# An antibody Fv against an ArnR1-like winged helix-turn-helix protein

The target is the ArnR1-like winged helix-turn-helix domain-containing protein from Nitrososphaerota archaeon. The binder is an antibody Fv, with residues numbered sequentially along each chain.

Target sequence: MIRRSKLEVFMDIMKVVAEEREMRRTRIMYKANLAWKVLNEALDSMEKRGMLQSEETPSGVFVKLTPTGKEILDRFCEVESVFVERTDAAIQLMYPTTKMNALR

Starting heavy and light chains: VH: EVQLVESGGGLVQPGGSLRLSCAASGFTFSDYYMHWVRQATGKGLEWVSGINDKGKTFYPDSVKGRFTISRENAKNSLYLQMNSLRAGDTAVYYCARVISPYNGFYYYIDVWGQGTTVTVSS VL: DIQMTQSPSTLSASVGDRVTITCRASQSVEGFLAWYQQKPGKAPKLLIYKASTLQSGVPSRFSGSGSGTEFTLTISSLQPDDFATYYCKQGLSFGTFGQGTKVEIK

Structure prediction before any mutation:
Amino acid sequence: MIRRSKLEVFMDIMKVVAEEREMRRTRIMYKANLAWKVLNEALDSMEKRGMLQSEETPSGVFVKLTPTGKEILDRFCEVESVFVERTDAAIQLMYPTTKMNALR
Amino acid sequence: EVQLVESGGGLVQPGGSLRLSCAASGFTFSDYYMHWVRQATGKGLEWVSGINDKGKTFYPDSVKGRFTISRENAKNSLYLQMNSLRAGDTAVYYCARVISPYNGFYYYIDVWGQGTTVTVSS
Amino acid sequence: DIQMTQSPSTLSASVGDRVTITCRASQSVEGFLAWYQQKPGKAPKLLIYKASTLQSGVPSRFSGSGSGTEFTLTISSLQPDDFATYYCKQGLSFGTFGQGTKVEIK
């Protein structure tokens, strides 16, 4: 099975954390489908970069996006949507309706 | 061998104070979270305080403002200062070593002390 | 808060019996559950963590299973040394223990 790149892992984590105001680390692991060691390495790196912050309470450790992290996620989602639109257009260009009918 | 040995329990009147100690040996004490857990006679287990490896302290509402946990890493020692004691604080108090990988990913107590008894009675 | 409920509260069994104790969480704790054994007058002892991992030195007759909200502790062939009270605890927070299950040897 093909593993996600580090960038893909970071973005998946940020998307998951953004779903709620704050999220328990074990819930992030489950929703992002990551091994706990991989998640911890990613969270540590992202926190050191100021994208996330954590708070430990008697109920567990909860993670939220910083303002910087939210801005980075927003920019990434903008770029990602351009690629999705371009891919859809490329598929229509490659197989136009009249050409597909001619190939029949 | 990993060991935790509590001391300082005793009989005290309501409103009184008591200081518990826990001597740790056989492991790198400064690397671990440490908790206090109590058990009243015939009752279940109740968490009453925790301290992480960086010295941050945690308390449930039932003891907040009355109990103070602290540690002396140079002496491998954990402490619980208990003030304004009530009859409901009567219990065996256990020192507990906590495994918490990646500082709070999860929490398991893997080593317990033998316990020290605190009795709050007129 | 996540509540932990054990069943049964008390269980009587003979030496050699297979014994099963159940722990239910009010919310999913995923695989983060521990089992503790406590004999009268003694401190609790960790048996199992992460639902199914045996602590070093624990006899292989003990096993754990489950995930999410339902967990079991099984003693495959009860021994006289297994007379004790057993507690579950979820591992997501500092202090949520089950109320305990007392195992009595007939």
């Amino acid at each position: 099975m093909i593993r996600r790149s580090k960038l893909e892992v970071f973005m998946d984590i940020m998307k998951v954390v953004a779903e709620e105001r704050e999220m328990r680390r074990t819930r992030i692991m489950y929703k992002a489908n990551l091994a706990w060691k991989v998640l911890n390495e990613a969270l540590d790196s992202m926190e050191k970069r100021g994208m996330l912050q954590s708070e430990e309470t008697p109920s567990g450790v909860f993670v939220k996006l910083t303002p910087t992290g939210k801005e980075i996620l927003d920019r990434f989602c903008e770029v990602e949507s351009v690629f999705v639109e371009r891919t859809d257009a490329a598929i229509q260009l490659m197989y136009p309706t009249t050409k597909m009918n001619a190939l029949r | 061998e990993v060991q935790l040995v509590e001391s300082g329990g005793g009989l005290v009147q309501p409103g009184g104070s008591l200081r518990l100690s826990c001597a740790a040996s056989g492991f790198t004490f400064s690397d671990y979270y440490m908790h206090w857990v109590r058990q009243a006679t015939g009752k279940g287990l109740e968490w009453v305080s925790g301290i992480n490896d960086k010295g941050k302290t945690f308390y449930p509402d039932s003891v907040k403002g009355r109990f103070t946990i602290s540690r002396e890493n140079a002496k491998n020692s954990l402490y619980l200062q208990m003030n304004s004691l009530r009859a409901g604080d009567t219990a065996v108090y256990y020192c507990a070593r906590v495994i918490s990988p990646y500082n709070g990913f999860y929490y398991y107590i893997d080593v317990w002390g033998q316990g020290t008894t605190v009795t709050v009675s007129s | 808060d996540i509540q932990m409920t054990q069943s049964p509260s008390t269980l009587s069994a003979s030496v050699g019996d297979r014994v099963t104790i159940t722990c239910r969480a009010s919310q999913s704790v995923e695989g983060f559950l521990a089992w503790y054994q406590q004999k009268p007058g003694k401190a609790p002892k960790l048996l199992i963590y992460k639902a199914s991992t045996l602590q070093s030195g624990v006899p292989s007759r003990f096993s754990g299973s489950g995930s999410g909200t339902e967990f079991t502790l099984t003693i495959s062939s009860l021994q006289p040394d297994d007379f004790a009270t057993y507690y579950c605890k979820q591992g997501l927070s500092f202090g949520t223990f089950g109320q305990g299950t007392k195992v009595e040897i007939k």

Every structure described here is a model, and every outcome comes from computed scoring of the interface, not from a measured affinity.

## Heavy CDR3 against the helices, with light CDR1 beside it

The first variant carried one mutation, heavy p.Phe105Met, in CDR3. Predicted binding was essentially unchanged, so the starting design remained the current lead. Phe105 had rested against target Arg25, Met29, Trp36 and Leu39, a mostly nonpolar patch on the helices. Met105 touched Thr26 and Trp36 instead. Methionine is also large and nonpolar, which may be why the model saw little difference despite the shorter list of contacts.

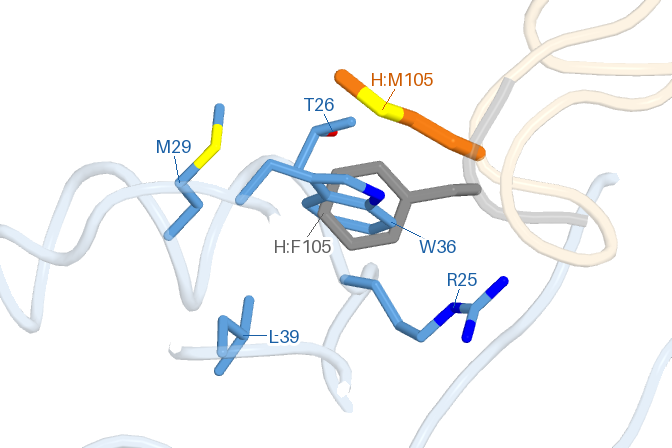
Heavy p.Phe105Met near target Arg25, Thr26, Met29, Trp36 and Leu39, with the old side chain in gray, the new one in orange and the target residues in blue. Throughout, dashed lines are the polar contacts of just the one model drawn; the text follows the consensus of the predictions, so the two can differ.

The next variant combined heavy p.Pro101Lys in CDR3 with light p.Gly31Glu in CDR1. It was more likely to bind, by the model, and both mutations were carried forward into a new current lead. The contacts do not explain the gain. Pro101 had touched target Trp36, whereas Lys101 held no steady contact, and neither Gly31 nor Glu31 had one. Light Phe94 even lost its contact with target Thr57. The two mutations were not separated, so neither can be credited.

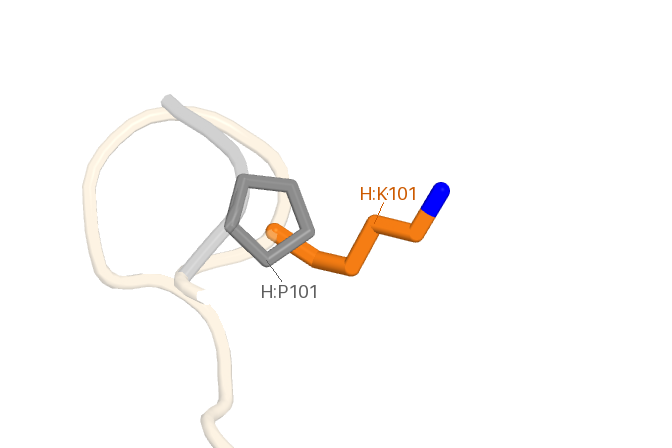
Heavy p.Pro101Lys, with the old binder laid onto the new pose and no target residue close enough to be drawn.

Heavy p.Phe105Met then returned, this time on the current lead and together with heavy p.Ile99Val, also in CDR3. The pair was computed to be favorable, and both mutations were kept. Residue 99 had no steady target contact before or after. Met105 kept Arg25, Thr26 and Met29 and exchanged Leu39 for Trp36. Nearby, heavy Asn103 gained a hydrogen bond to target Asn40, while the backbone of heavy Tyr102 lost one to Arg25. The flexible, nonpolar methionine may suit this surface, but the improvement belongs to the pair.

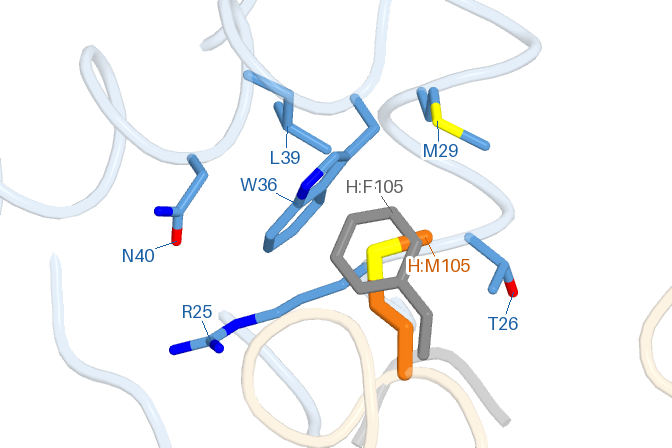
Heavy p.Phe105Met near target Arg25, Thr26, Met29, Trp36, Leu39 and Asn40.

Two neighboring CDR3 positions changed in the following variant: heavy p.Gly104Ser and heavy p.Met105Asp. Predicted binding was sharply reduced, and the current lead stayed in place. Asp105 formed a salt bridge with target Arg25 and a hydrogen bond to Trp36, yet it gave up Met105's contacts with Thr26 and Met29. Ser104 made only slight contact with the target, much as Gly104 had. Heavy Tyr102 also lost Trp36, and Asn103 lost its hydrogen bond to Asn40. A plausible reading is that one charge pair did not repay the lost nonpolar contact.

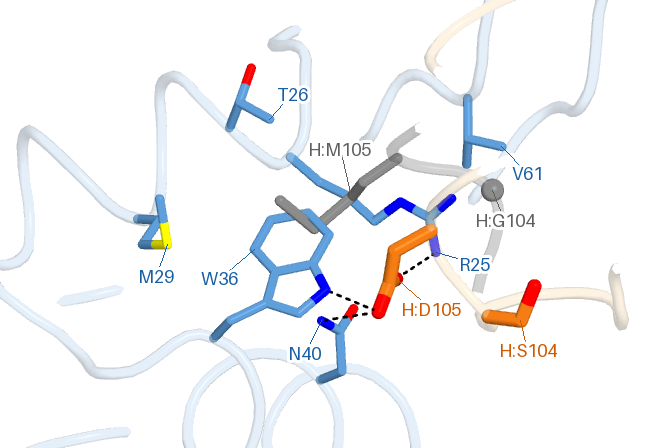
Heavy p.Met105Asp and p.Gly104Ser near target Arg25, Thr26, Met29, Trp36, Asn40 and Val61.

Heavy p.Met105Thr was then paired with light p.Leu92Tyr, in light CDR3. This variant was less likely to bind, by the model, and neither mutation was adopted. Thr105 kept only faint contact with Arg25, Thr26 and Trp36, probably because threonine is too small to replace methionine. Light Tyr92 still touched target Arg24 and gained a hydrogen bond to Thr26, so its own contacts do not look poor. The pairing leaves the share of each mutation unknown.

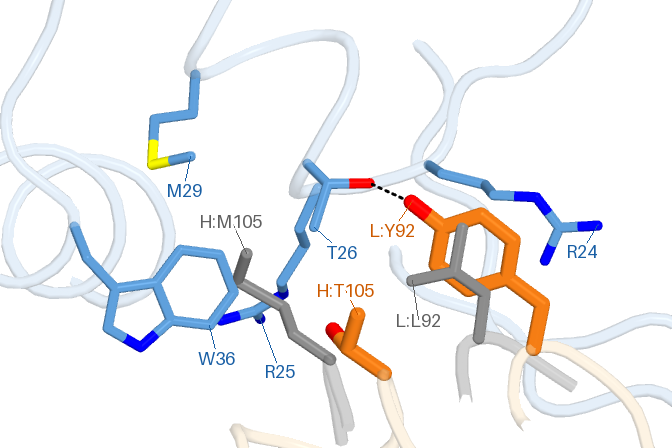
Light p.Leu92Tyr and heavy p.Met105Thr near target Arg24, Arg25, Thr26, Met29 and Trp36.

## Light CDR1 around target Thr26 and Tyr30

Light p.Glu30Tyr, in CDR1, was tested alone. Predicted binding improved, and the mutation joined the current lead. Glu30 had only grazed target Thr26 and Tyr30; Tyr30 on the light chain made firm contact with both. Heavy Met105 also gained contact with Leu39 and a hydrogen bond from its backbone to Thr26. The larger aromatic side chain probably fills this site better than the acid did. Since nothing else was altered, the gain can be assigned to this mutation.

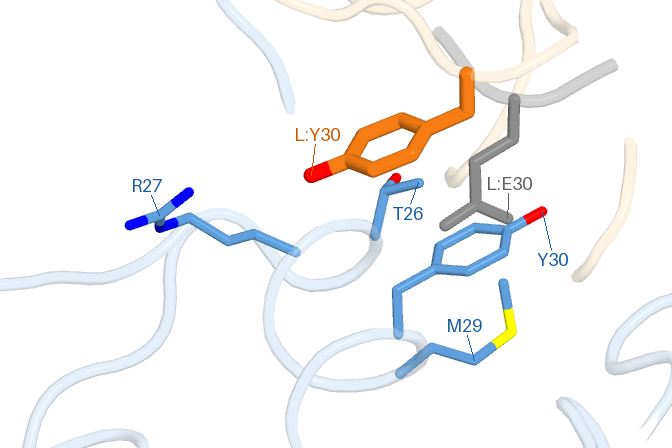
Light p.Glu30Tyr near target Thr26, Arg27, Met29 and Tyr30.

Heavy p.Met105Phe and light p.Tyr30Glu came next, restoring earlier residues at both positions. The combination was computed to be strongly unfavorable, so the current lead kept Met105 and light Tyr30. Phe105 still reached Arg25, Thr26, Trp36, Leu39 and Asn40, but lost Met29. Light Glu30 touched Met29 rather than Thr26 and Tyr30, and light Glu31 lost its hydrogen bond to target Tyr30. The loss of aromatic contact at light position 30 is a likely contributor, though the test does not isolate it.

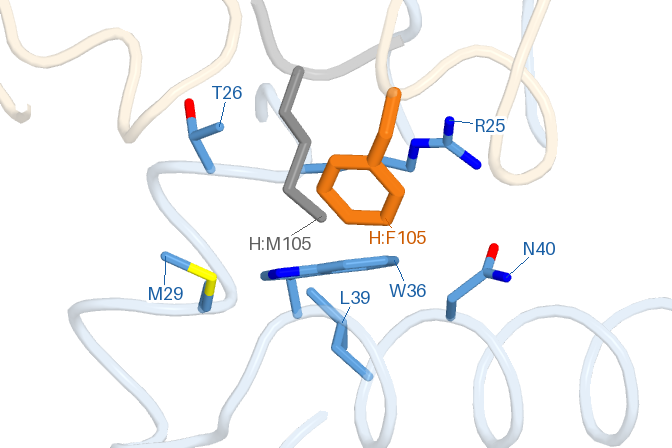
Heavy p.Met105Phe near target Arg25, Thr26, Met29, Trp36, Leu39 and Asn40.

A variant with light p.Phe32Trp in CDR1 and light p.Phe94Tyr in CDR3 followed. Predicted binding was reduced, and the lead did not change. Trp32 kept Thr26 and gained a hydrogen bond to it, but lost target Leu103. Tyr94 kept its contact and backbone pairing with Pro58 and added a hydrogen bond to Glu56. Elsewhere, heavy Met105 lost Leu39 and its backbone hydrogen bond to Thr26, and Asn103 lost contact with Asn40. The bulkier Trp32 may have disturbed these neighbors, but the pair was not separated.

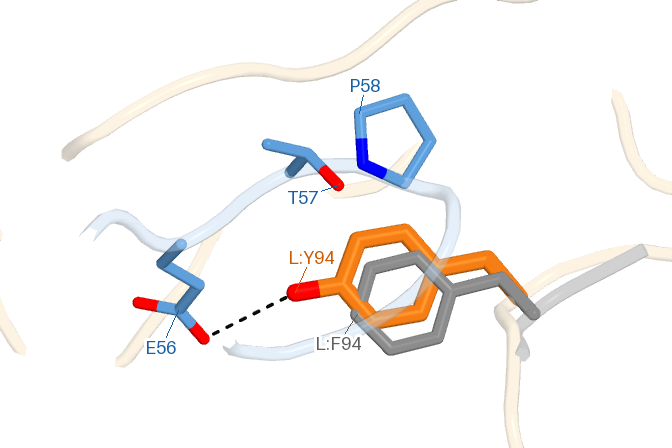
Light p.Phe94Tyr near target Glu56, Thr57 and Pro58.

Heavy p.Tyr33Asp, in CDR1, was combined with light p.Phe32Pro. The model considered this variant less likely to bind, and the current lead stood. Tyr33 had made a hydrogen bond to target Glu56 and rested against it; Asp33 instead placed a second negative charge nearby, which is probably repulsive. Light Pro32 exchanged Thr26 and Leu103 for Trp36, and heavy Met105 lost Thr26 and Met29. Either mutation could have contributed to the drop.

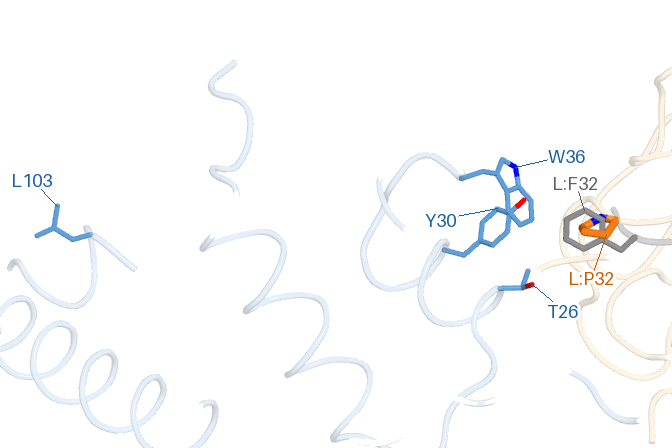
Light p.Phe32Pro near target Thr26, Tyr30, Trp36 and Leu103.

Light p.Tyr30Arg was a single mutation. It was computed to be highly unfavorable and was not kept. Arg30 still touched target Thr26 but lost Tyr30, and light Glu31 lost its hydrogen bond to that same target tyrosine. Heavy Met105 again lost Leu39 and its backbone hydrogen bond to Thr26. Losing the contact with target Tyr30 is a reasonable explanation for the drop, which here belongs to one substitution.

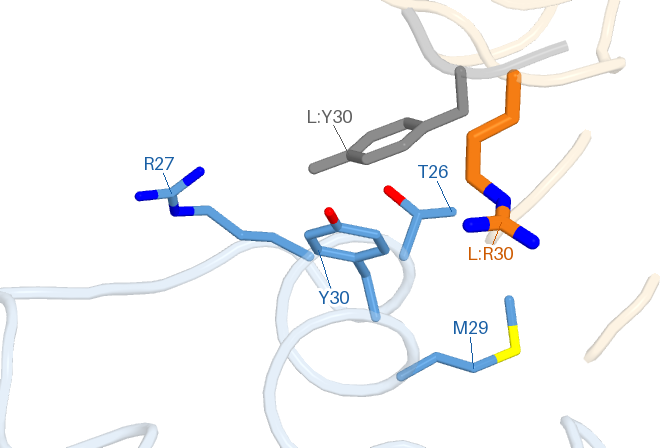
Light p.Tyr30Arg near target Thr26, Arg27, Met29 and Tyr30.

## Heavy CDR2 and CDR3 around target Glu56 and Pro58

Heavy p.Tyr59Lys in CDR2 was tried with heavy p.Gly104Ser in CDR3. Predicted binding fell, and neither mutation was carried forward. Lys59 grazed target Pro58 much as Tyr59 had, while Ser104 gained a hydrogen bond to Glu56 in place of Gly104's slight contact with Val61. These contacts do not account for the result, and the responsible mutation cannot be identified.

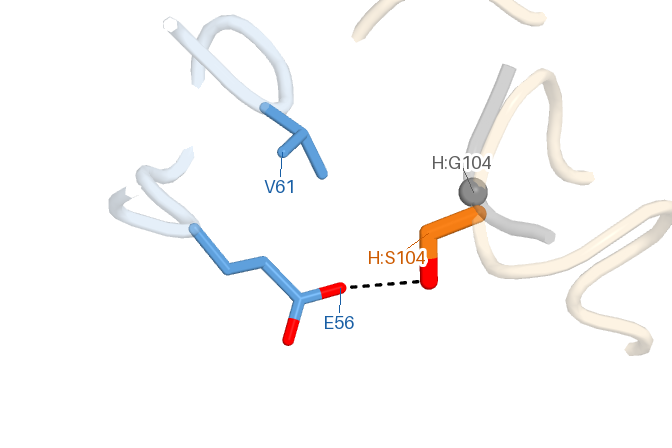
Heavy p.Gly104Ser near target Glu56 and Val61.

Two CDR3 mutations, heavy p.Met105Val and heavy p.Tyr107Ile, made up the next variant. It was far less likely to bind, by the model, leaving the current lead intact. Val105 retained Arg25, Thr26 and the backbone hydrogen bond to Thr26, but lost Met29 and Leu39. Ile107 had no steady target contact, whereas Tyr107 had formed a hydrogen bond to Glu56. A shorter side chain at one position and a nonpolar one at the other plausibly both cost something, in unknown proportion.

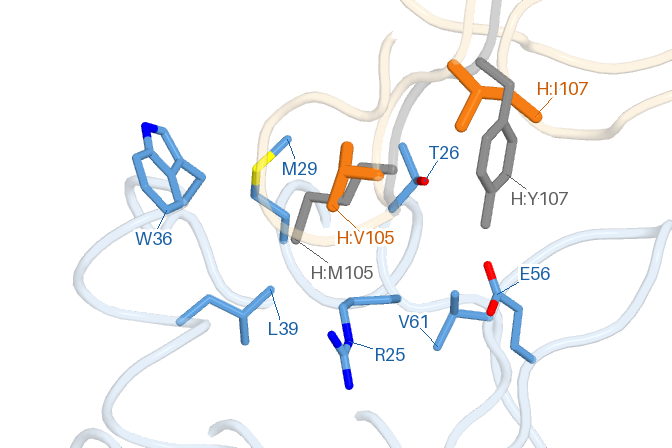
Heavy p.Met105Val and p.Tyr107Ile near target Arg25, Thr26, Met29, Trp36, Leu39, Glu56 and Val61.

Heavy p.Phe58Glu in CDR2 was joined by heavy p.Gly104Asn in CDR3. Predicted binding was greatly reduced, and both were dropped. Phe58 had covered target Glu56, Thr57 and Pro58; Glu58 kept only Pro58. Asn104 formed a hydrogen bond to Glu56, which did not rescue the variant. Placing an acid where an aromatic ring had met acidic Glu56 is a likely problem, although the effect of Asn104 was not separated.

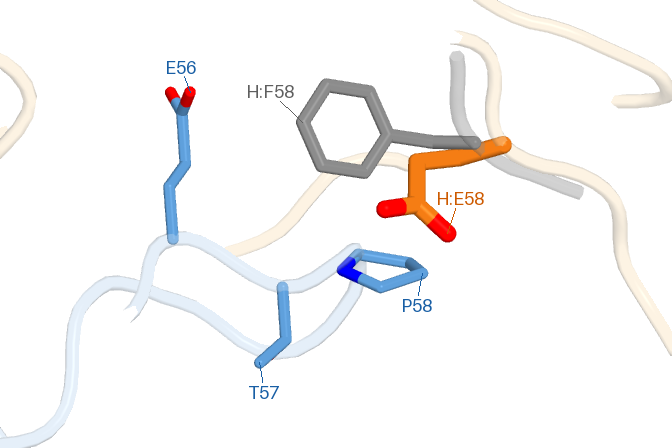
Heavy p.Phe58Glu near target Glu56, Thr57 and Pro58.

Heavy p.Asn103Ser and heavy p.Gly104Asn were then tested together. The model found no meaningful change, and the existing lead was retained. Ser103 preserved the backbone hydrogen bond to target Arg25 and the contact with Asn40, adding a hydrogen bond to Asn40 and contact with Trp36. Asn104 only brushed Glu56 and Val61. Serine, another small polar residue, probably serves much as asparagine did at position 103.

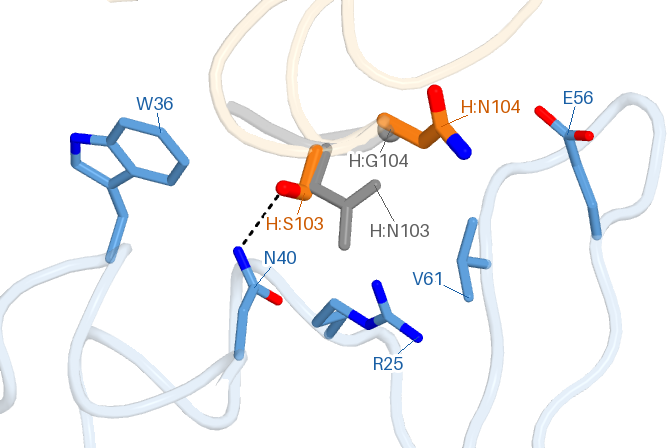
Heavy p.Asn103Ser and p.Gly104Asn near target Arg25, Trp36, Asn40, Glu56 and Val61.

## Light CDR1, light CDR3 and the heavy loops revisited

Light p.Tyr30Trp replaced one aromatic residue with a larger one. Predicted binding dropped steeply, and light Tyr30 was retained. Trp30 touched target Met29 but lost both Thr26 and Tyr30. Heavy Met105 also lost Leu39 and its backbone hydrogen bond to Thr26. Tryptophan may simply be too large to occupy the same place, so aromatic character alone does not appear sufficient.

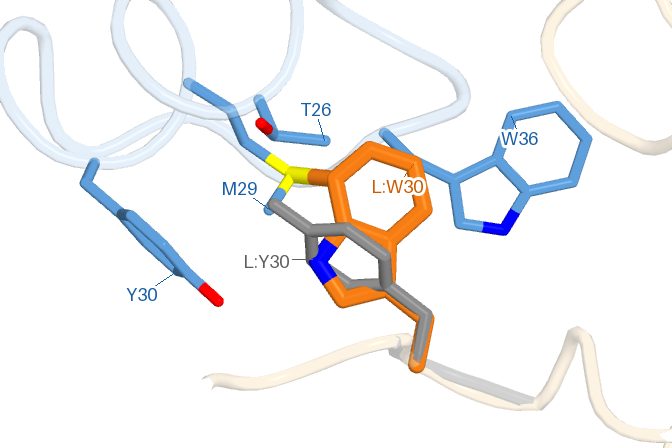
Light p.Tyr30Trp, with the old binder laid onto the new pose, near target Thr26, Met29, Tyr30 and Trp36.

Heavy p.Phe58Ile and light p.Leu92Tyr formed another pair. It was computed to be very unfavorable, and the current lead remained. The model did not settle on a reliable placement, so the new contacts cannot be interpreted. What was at stake is clearer: Phe58 had covered Glu56, Thr57 and Pro58, and Leu92 had touched Arg24 and Thr26. Isoleucine lacks phenylalanine's aromatic ring, a possible but unproven reason for the loss.

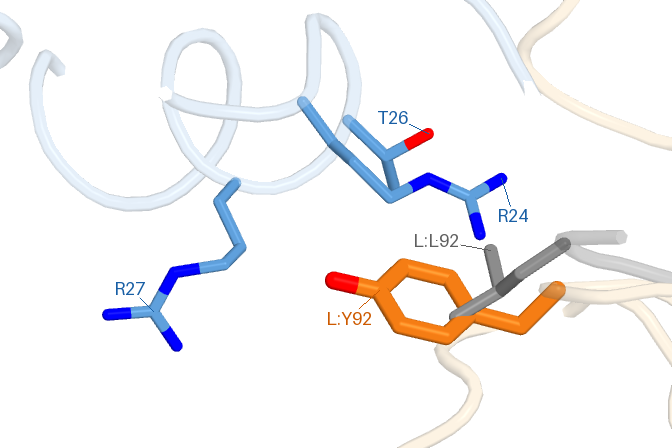
Light p.Leu92Tyr near target Arg24, Thr26 and Arg27.

Heavy p.Asn103Trp was combined with heavy p.Met105Asp. By the model, this variant was much less likely to bind, and neither mutation was kept. Again there was no dependable pose from which to read new contacts. The lead's Asn103 had touched Asn40 and bonded to Arg25 through its backbone, while Met105 had covered Arg25, Thr26, Met29 and Leu39. A bulky ring and a charge together probably suit this closely contacted stretch poorly.

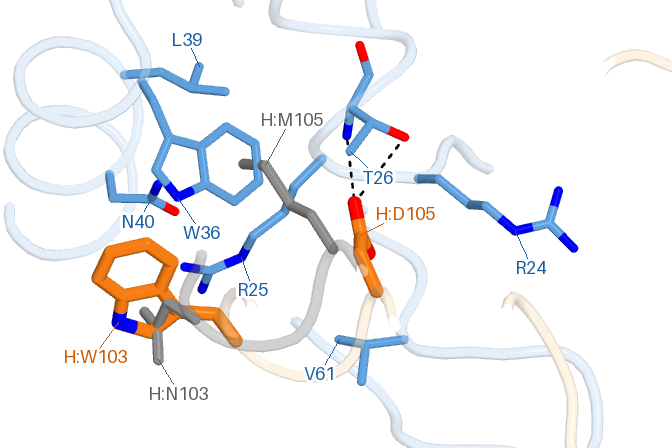
Heavy p.Met105Asp and p.Asn103Trp near target Arg24, Arg25, Thr26, Trp36, Leu39, Asn40 and Val61.

Light p.Tyr30Ser and light p.Phe32Tyr were tested as a pair. Predicted binding was severely reduced, and the current lead was unchanged. Ser30 had no steady target contact, probably because it is so small. Tyr32 kept Thr26 but lost Leu103. Heavy Asn103 lost Asn40, and Met105 lost Leu39 and its backbone hydrogen bond to Thr26. The losses are broad, but the pair does not show which mutation began them.

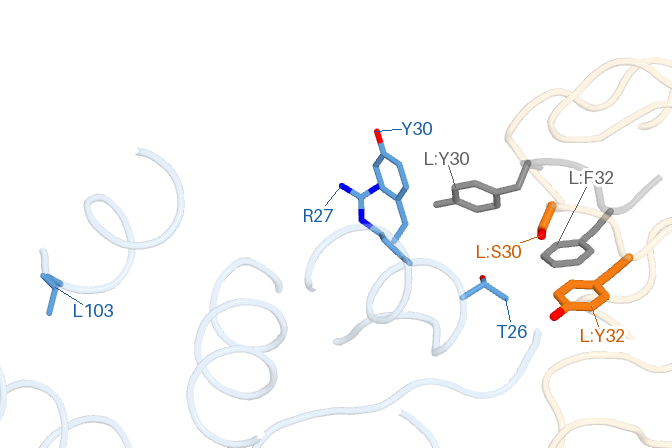
Light p.Phe32Tyr and p.Tyr30Ser near target Thr26, Arg27, Tyr30 and Leu103.

## The resulting design

The overall best design is the lead established by light p.Glu30Tyr. Relative to the start, it carries heavy p.Ile99Val, p.Pro101Lys and p.Phe105Met, and light p.Glu30Tyr and p.Gly31Glu. Its predicted binding is far better than that of the starting design.

Final heavy and light chains: VH: EVQLVESGGGLVQPGGSLRLSCAASGFTFSDYYMHWVRQATGKGLEWVSGINDKGKTFYPDSVKGRFTISRENAKNSLYLQMNSLRAGDTAVYYCARVVSKYNGMYYYIDVWGQGTTVTVSS VL: DIQMTQSPSTLSASVGDRVTITCRASQSVYEFLAWYQQKPGKAPKLLIYKASTLQSGVPSRFSGSGSGTEFTLTISSLQPDDFATYYCKQGLSFGTFGQGTKVEIK

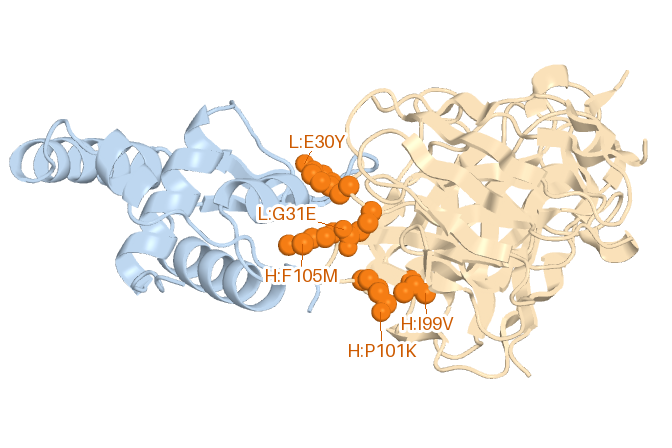
The whole final complex, with the target in pale blue, the binder in pale orange and the side chains that differ from the start shown as orange spheres.

## What this target wants from a binder

The predictions favor a heavy chain that surrounds target Glu56 with hydrogen-bonding side chains: Tyr33, Asn52, Lys56 and Tyr107. Asn52 and Lys56 were never varied, and replacements at 33 and 107 were tested only in pairs. Added acids look risky here, as Asp33 and Glu58 both appeared in weaker variants. Beside Glu56, Phe58 supplies aromatic cover over Thr57 and Pro58, while heavy Trp47 and light Phe94 also meet Pro58.

On the helices, heavy position 105 favors a long nonpolar side chain. Methionine and phenylalanine scored alike in the starting design; aspartate, threonine and valine all appeared in weaker pairs. Position 103 seems to accept a small polar residue. Changes at Gly104 never produced a gain, but were never tested alone.

Light position 30 gives the clearest lesson. Tyrosine improved on glutamate, while arginine and tryptophan each caused a large predicted loss on their own. The side chain should reach both Thr26 and Tyr30 without being too bulky. Light Phe32 and Leu92 are best left alone for now, since their replacements appeared only in weaker pairs. The benefit of heavy Lys101 with light Glu31 remains unexplained, and testing them separately would be informative.

Finally, a new hydrogen bond or salt bridge is not enough by itself. Several weaker variants gained one while losing nonpolar or aromatic contact elsewhere, so the predictions favor protecting that contact first.